A methionine on one helix of Hypoxic response protein 1 sits amid a patch of hydrophobic side chains, with arginines close by and a glycine-rich loop beyond the helix's end. An antibody Fv is modelled against this site. No experimental data stand behind the structures or binding outcomes described here; both are predictions.

Target sequence: MTAARHIMTPDPAFLRVEETLHSAVSRIQELDVESMPVCDSDGGLVAMLGQRDIMRQVLAGGLGRERTTIGELDGDKPVSILPDDSAEGLINIMIDHRLRRLPVLDGSRLIGVVSLAAAGEAMPDGDVALLIEALSIP

Starting design: VH: DVQLQQSGAELVRPGASVKLSCKASGYTFTDYIHHWVKQTPVHGLEWIGAILPELDMTAYSQKFKGKATKTADKSSSTAYMELRSLTSEDSAVYYCTIQNPEGPRRIYWGQGTLVTVSS VL: DIVMTQSPKSMSMSVGERVTLSCKASENIRSFLSWYQQKPEQSPKLLIYGASTRHTGVPDRFTGSGSATDFTLTLSSVQAEDLADYYCGQVYEEDLTFGAGTKLELK

Here is the predicted structure of the unmutated complex.
């Protein structure tokens, strides 16, 4: 079984809570990722933020103004995984939560991000049905 | 008095690209979410993607990533969509639509642009 | 994606009859459902938003109802000008999805 620490992108790019929504969108688009970790001033992970999350908040409360910061968004605590979690286990988490990227925490420290693609490539050949279900995540 | 004026019908060859436009009036262009929707008899109404010009934010349906590119020109209040590598499957009516994120969630439709891809 | 399922696919009615169209969502969309009317060679036009609120100028014979996953559009007395395709669509998420439509024909 392949663990999250072996398939993650280490030392991932992240957003700060002080950044504007406009800056966040620009960075997410430049990196062409579905979501990015958001960290507070202490380096703690506070969210995984994607364009869909930003658009959803715009639809809910009109938070589309250029000067609005990431810190002003409402959000639940992010779903995270441990460095020793298995590729199959984290794919199930992605399916259950409809997520394509998961942050890897060692204690409180963000050490990596695992994508659905990387986790899928680590799957044994016999798990095609699980991978097909995971690829259906919107 | 919201109005959307889409560009005229297109007859194009396979492999080419086409750029469709949607000019807006009667509202503040940057305050609205602008969608593009494809309509065919086989698949009905299919969402292609959206742009929110205020944040320069775009979103695409997974099906249309790589096929469609959406842009907006704030100075002319015009939304654009480019379709690339055209095939007969791209023949459709394409609608631009708008949605005010700060009011009732209502969708207003442009008149549509017919794109015909023929060899 | 939130799948929108409409029924029936088509129906034929006489003027004055009551018609009920069904739309079901694969997920709870609260009341963020719209109904659209599309006449031949025209763009879709908004009829109902918020599941039950008539858009400006829409006749009283059109009534929307439902919430969560099950929605209906009722025409209390069909008129000749109501010949059209009717679509439901969710506006709960930014990735809009639509039903396949119901074709209303007059006998």
């Amino acid at each position: 079984m392949t663990a999250a620490r072996h398939i993650m992108t280490p030392d991932p790019a992240f957003l700060r809570v002080e950044e504007t929504l406009h800056s966040a969108v620009s960075r997410i688009q430049e990196l062409d990722v579905e979501s990015m970790p958001v960290c507070d001033s202490d380096g703690g992970l506070v969210a995984m933020l994607g364009q869909r999350d930003i658009m959803r908040q715009v639809l809910a409360g009109g938070l589309g103004r250029e000067r609005t910061t990431i810190g002003e968004l409402d959000g639940d605590k992010p779903v995270s995984i441990l460095p020793d979690d298995s590729a199959e286990g984290l794919i199930n988490i992605m399916i259950d939560h409809r997520l394509r990227r998961l942050p890897v925490l060692d204690g409180s420290r963000l050490i990596g991000v695992v994508s659905l693609a990387a986790a899928g490539e680590a799957m044994p050949d016999g798990d095609v049905a699980l991978l097909i279900e995971a690829l259906s995540i919107p | 008095d919201v109005q959307l004026q889409q560009s005229g019908a297109e007859l194009v060859r396979p492999g080419a690209s086409v750029k469709l436009s949607c000019k807006a009036s009667g509202y503040t262009f940057t305050d609205y979410i602008h969608h593009w929707v494809k309509q065919t008899p086989v698949h009905g109404l299919e969402w292609i993607g959206a742009i929110l010009p205020e944040l320069d934010m775009t979103a695409y349906s997974q099906k249309f990533k790589g096929k469609a590119t959406k842009t907006a020109d704030k100075s002319s209040s015009t939304a654009y969509m480019e379709l690339r590598s055209l095939t007969s499957e791209d023949s459709a009516v394409y609608y631009c639509t708008i949605q005010n994120p700060e009011g009732p969630r209502r969708i207003y439709w442009g008149q549509g642009t017919l794109v015909t891809v023929s060899s | 994606d939130i799948v929108m399922t409409q029924s029936p696919k088509s129906m034929s009615m006489s003027v004055g009859e009551r018609v009920t169209l069904s739309c079901k969502a694969s997920e709870n969309i609260r009341s963020f459902l719209s109904w659209y009317q599309q006449k031949p060679e025209q763009s879709p036009k908004l009829l109902i938003y918020g599941a039950s609120t008539r858009h400006t100028g829409v006749p009283d014979r059109f009534t929307g109802s439902g919430s969560a996953t099950d929605f209906t559009l009722t025409l209390s007395s069909v008129q000749a000008e109501d010949l059209a395709d009717y679509y439901c669509g969710q506006v709960y998420e930014e990735d809009l999805t639509f039903g396949a439509g119901t074709k209303l024909e007059l006998k």

Numbering is sequential along each chain, not by an antibody scheme, and binder residues are labelled heavy or light. The parent is the best design so far.

Trial 1 makes light E93D, shortening a CDR-L3 acid that forms a salt bridge with target R52. The edit is predicted to stabilize the complex. The aspartate keeps the same bridge, so the contacts alone do not explain the gain, though a shorter side chain may lose less freedom on pairing. The edit is carried forward.

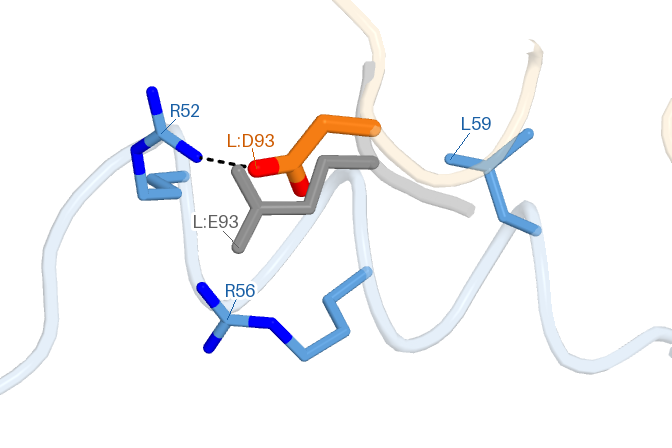
Light E93D is shown with the old side chain in gray, the new one in orange, and target R52, R56 and L59 in blue. The close-ups each come from a single predicted structure, whose polar contacts are dashed; some don't hold up in repeat predictions, and the text doesn't count them.

Trial 2 combines heavy E54I and heavy L55R in CDR-H2. The glutamate lies against target G64 and R65 and hydrogen-bonds to the E66 backbone, while the leucine rests on target L21, H22 and G64. Predicted binding worsens sharply, and the parent stays. The variant has no reliable pose. Losing a hydrogen bond and bringing charge onto a partly nonpolar surface could both contribute.

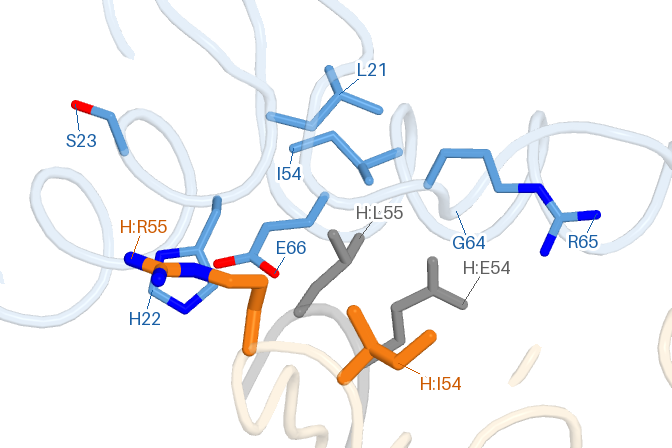
Heavy L55R and heavy E54I are laid onto the parent's pose near target L21, H22, G64, R65 and E66.

Trial 3 reverses two charges with heavy D56K and light D93R. The heavy aspartate hydrogen-bonds to target H22, and the light one pairs with target R52. The modelled interaction suffers, so neither edit is kept. The binder cannot be placed with confidence. An arginine facing target R52 would plausibly be repelled, but its effect cannot be separated from the lysine's.

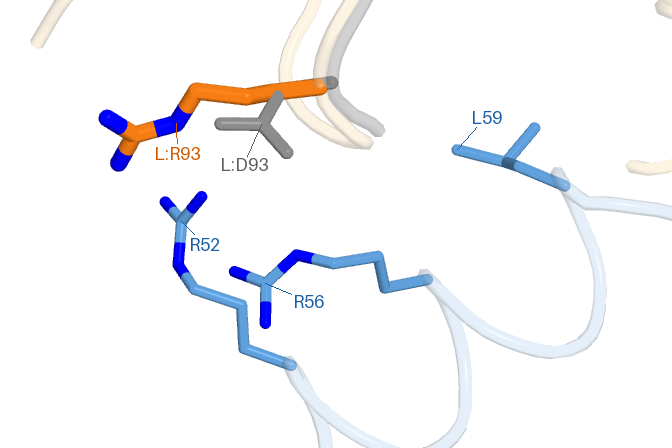
Light D93R is laid onto the parent's pose beside target R52, R56 and L59.

Trial 4 makes heavy L55Q alone, replacing the leucine that meets target L21, H22 and G64. This leaves a much weaker predicted binder, and the leucine stays. No dependable pose emerges. Glutamine is similar in size but polar, which suggests that this spot favors a hydrophobic side chain, in keeping with trial 2.

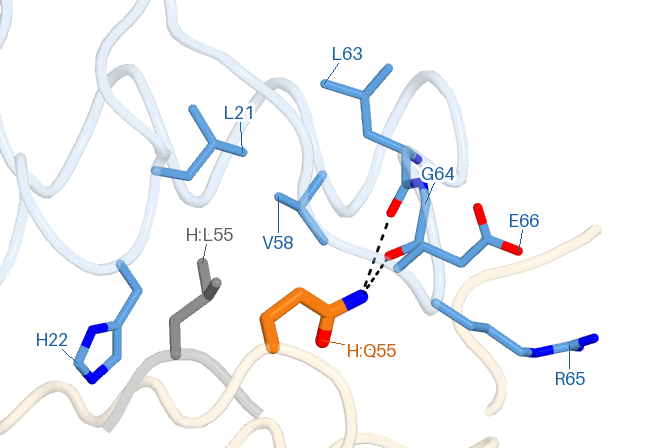
Heavy L55Q appears with target L21, H22, V58 and the loop from L63 to E66.

Trial 5 pairs heavy E54A with light F32Y. The glutamate contacts the target loop from G64 to E66, whereas the CDR-L1 phenylalanine has no consistent partner. Computed affinity improves over the parent, and both edits are carried forward. The alanine only grazes target H22, G64 and E66, and the tyrosine makes no lasting contact. Light E94 and light D95 lose their bridges to target R52, and light D93 now pairs with target R56. These contacts do not account for the gain, and neither edit can claim it alone.

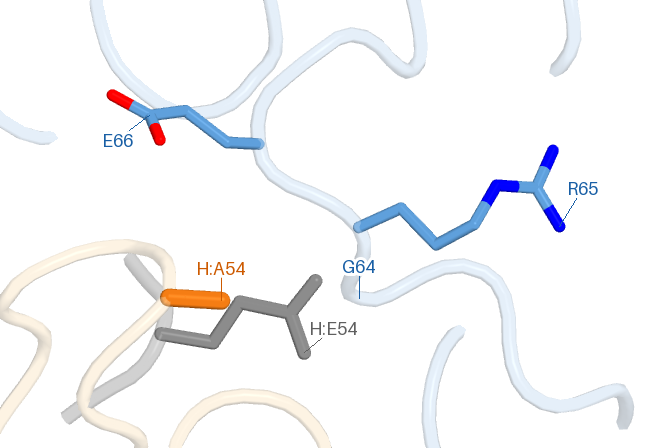
Heavy E54A is shown beside target G64, R65 and E66.

Trial 6 makes heavy I33F, light D93G and light E94M. The CDR-H1 isoleucine sits against target M55, V58 and L59, the aspartate bridges to target R56, and the glutamate leans on target M55. Together the edits greatly lower predicted affinity and are dropped. With no trustworthy pose, possible causes include crowding by the phenyl ring and the removal of two acids near the target's arginines.

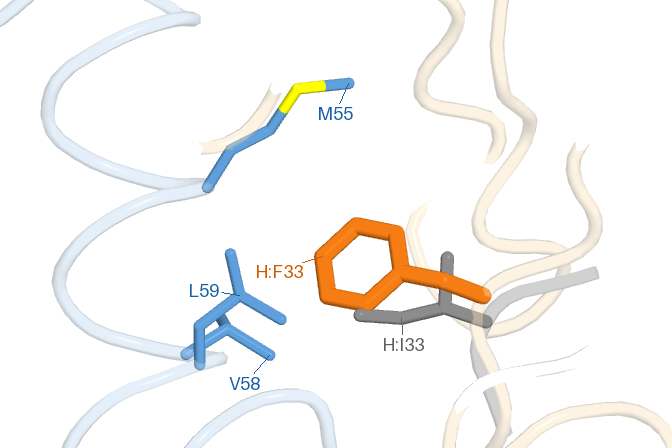
Heavy I33F is shown with target M55, V58 and L59.

Trial 7 brings heavy A54K, heavy R105K and light E94T. The alanine skims the target and the glutamate touches target M55. The arginine, in CDR-H3, lies on target L59 and hydrogen-bonds to its backbone. The set is predicted to destabilize the complex severely, and the parent stands. The pose is uncertain. Lysine may not reproduce the arginine's hydrogen bond, but any of the three edits could be responsible.

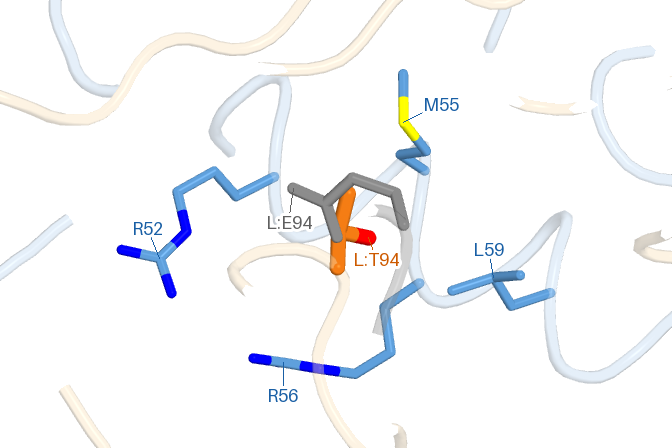
Light E94T appears with target R52, M55, R56 and L59.

Trial 8 makes light E94R, reversing the charge of the residue that rests on target M55. Modelled binding worsens, and the edit is not kept. The arginine still contacts target M55 but brings a positive charge close to target R52, and light D93 loses its bridge to target R56. Since the methionine contact survives, electrostatics is the likelier cause.

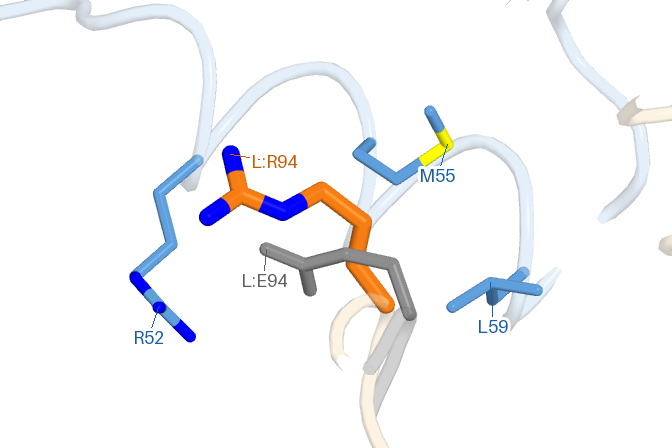
Light E94R is shown beside target R52, M55 and L59.

Trial 9 combines heavy L52D and heavy R105Y. The CDR-H2 leucine touches target V58, and the arginine holds target L59 through packing and a backbone hydrogen bond. The predicted interaction suffers badly, so the parent remains. The binder shifts: the aspartate forms a salt bridge with target R65, heavy T30 makes a backbone hydrogen bond with that residue, and heavy L55 moves onto it from target G64. The tyrosine finds no stable contact. The new contacts apparently cannot replace the hold on the hydrophobic helix.

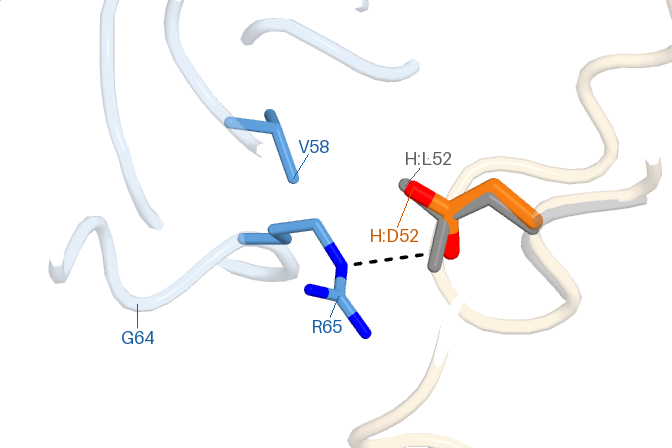
Heavy L52D is shown with target V58, G64 and R65.

Trial 10 makes light E94K, again changing the glutamate against target M55. The result is a far weaker predicted binder, which is set aside. No convincing pose is found. Repulsion from target R52 would fit both this trial and trial 8, although it does not explain why lysine fares worse than arginine.

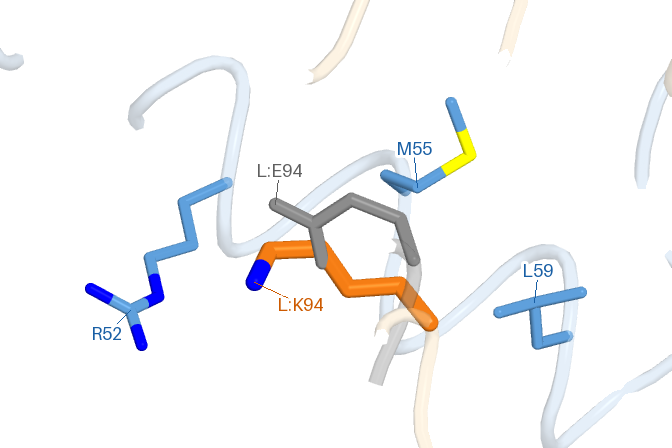
Light E94K appears beside target R52, M55 and L59.

Trial 11 alters CDR-H2 with heavy L52F, heavy A54F and heavy D56R. The leucine contacts target V58, the alanine brushes target H22, G64 and E66, and the aspartate hydrogen-bonds to target H22. Computed affinity declines steeply from the parent, and none of the edits is kept. The variant cannot be reliably positioned. All three side chains grow, so crowding is plausible, as is loss of the hydrogen bond.

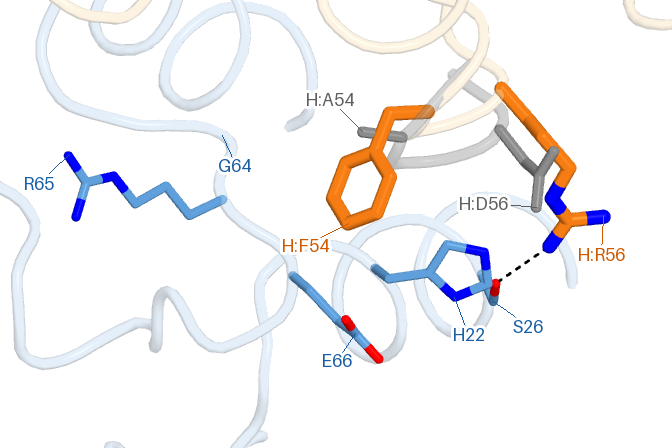
Heavy A54F and heavy D56R are shown with target H22, S26, G64, R65 and E66.

Trial 12 makes heavy M57Y, heavy T58I and light Y92F. The methionine nestles among target V25, Q51, I54 and M55. The threonine only lightly meets target Q29 and Q51, as the light-chain tyrosine does target L59. The edits raise predicted affinity, and all three are carried forward.

Heavy Y57 lies against target V25, Q51 and M55 and hydrogen-bonds to the Q51 backbone. Heavy I58 makes backbone hydrogen bonds with target Q29 and Q51, while light F92 remains marginal. Elsewhere, heavy L52 moves from target V58 to M55, heavy D56 settles against target H22, and light E94 and light D95 again bridge to target R52. A closer fit of CDR-H2, with tyrosine offering both a ring and a hydroxyl, is a likely reason, but no edit is tested alone.

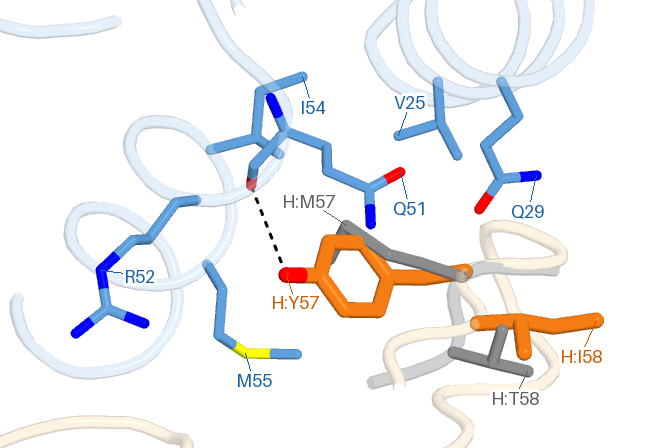
Heavy M57Y and heavy T58I appear with target V25, Q29, Q51, R52, I54 and M55.

Trial 13 makes light E94G, removing a side chain that now both pairs with target R52 and rests on target M55. This strongly destabilizes the modelled complex, so the glutamate stays. Glycine scarcely reaches target M55 and L59. Heavy L52 returns to target V58 and heavy Q99 meets target L59, while heavy I58 loses its bond to target Q51. The glutamate probably supplies both charge and packing, and glycine may also loosen the loop.

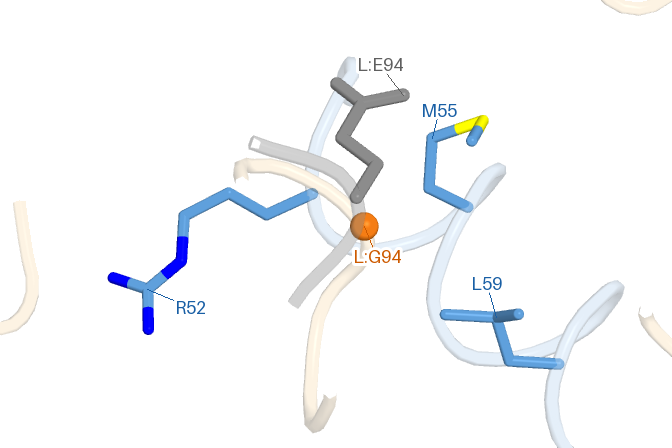
Light E94G is shown with target R52, M55 and L59.

Trial 14 makes heavy I33V, trimming one carbon from the residue seated on target M55 and L59. Predicted binding worsens, and the isoleucine is retained. Valine makes only glancing contact with the same pair, suggesting that this position needs reach as well as hydrophobicity.

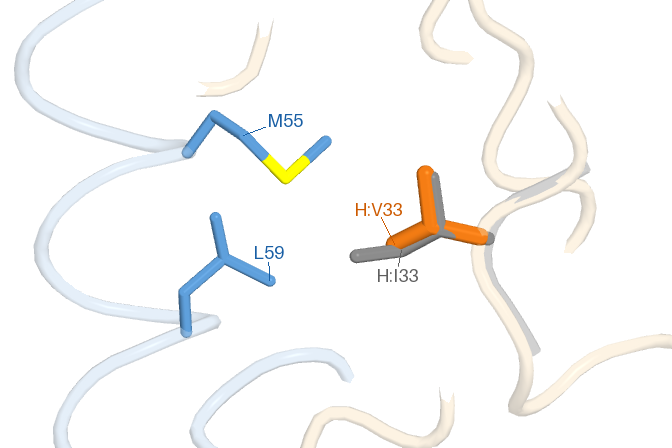
Heavy I33V appears beside target M55 and L59.

Trial 15 makes heavy R105P, replacing the arginine that covers target L59 and bonds to its backbone. The computed interaction suffers greatly, and the edit is discarded. Proline cannot donate that hydrogen bond and hardly touches the leucine. Heavy Q99 and light F92 gain contacts, but heavy P101 leaves target V58, and heavy D56 and heavy I58 lose backbone bonds to target Q29 and Q51, respectively. The arginine likely anchors the end of the helix, and proline may also distort CDR-H3.

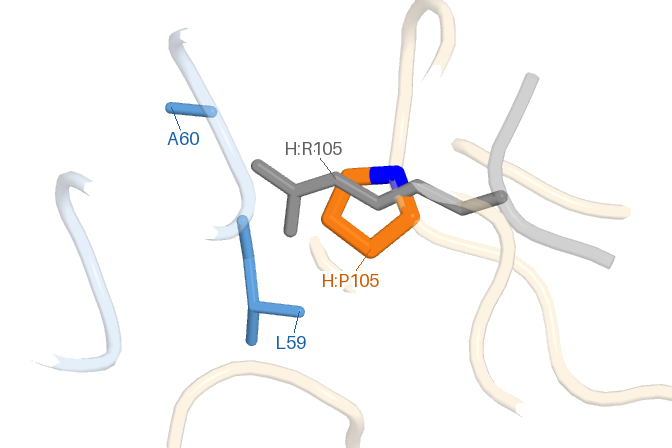
Heavy R105P is shown beside target L59 and A60.

Trial 16 combines heavy H34N, heavy P101T and light E94G. The histidine has no regular target contact, the proline sits on target V58, and the glutamate engages target R52 and M55. The edits leave a much weaker predicted binder and are not kept. The pose moves, with the threonine on target G64, the asparagine unengaged and the glycine making only faint contacts. Heavy I33 trades target M55 for V58, and heavy E102 leaves target G62. Light E94G is already very costly alone in trial 13, so the share of the other two is unclear.

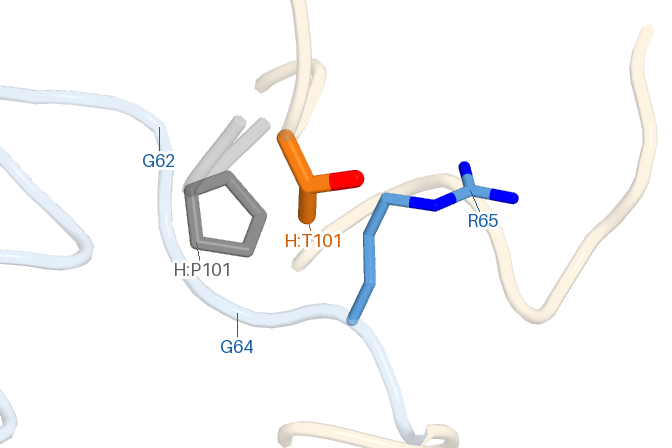
Heavy P101T is shown near target G62, G64 and R65, with the parent laid onto the new pose.

The best design overall comes from trial 12 and carries heavy E54A, M57Y and T58I with light F32Y, Y92F and E93D. It is predicted to bind far better than the start, and its modelled interface is moderately confident.

Final design: VH: DVQLQQSGAELVRPGASVKLSCKASGYTFTDYIHHWVKQTPVHGLEWIGAILPALDYIAYSQKFKGKATKTADKSSSTAYMELRSLTSEDSAVYYCTIQNPEGPRRIYWGQGTLVTVSS VL: DIVMTQSPKSMSMSVGERVTLSCKASENIRSYLSWYQQKPEQSPKLLIYGASTRHTGVPDRFTGSGSATDFTLTLSSVQAEDLADYYCGQVFDEDLTFGAGTKLELK

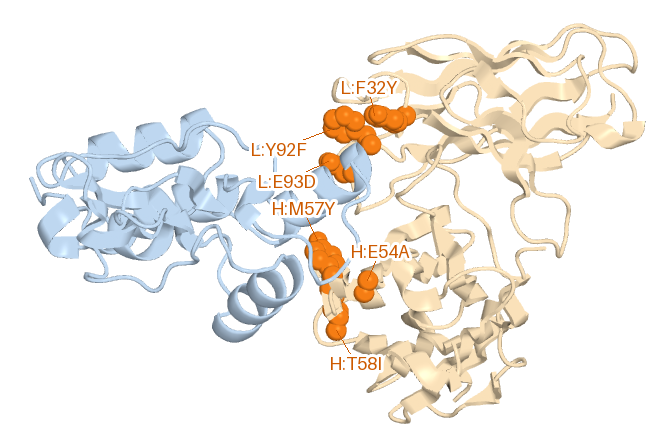
The final complex shows the target in pale blue and the binder in pale orange, with side chains that differ from the start as orange spheres.

The predictions favor a binder that covers the target's hydrophobic patch and offers acids to target R52 and R56. For packing, they favor isoleucine at heavy 33 over target M55 and L59, and leucine at heavy 55 against target L21 and H22. Arginine at heavy 105 holds target L59 and its backbone. The acids are light D93, E94 and D95, with aspartate preferred at the first position and glutamate at the second. Heavy L52, D56, Y57 and I58 add packing and hydrogen bonds across the two helices, though their support comes only from combined edits. The changes to avoid are positive charge or glycine at light 94, a polar residue at heavy 55, a shorter side chain at heavy 33, and proline at heavy 105.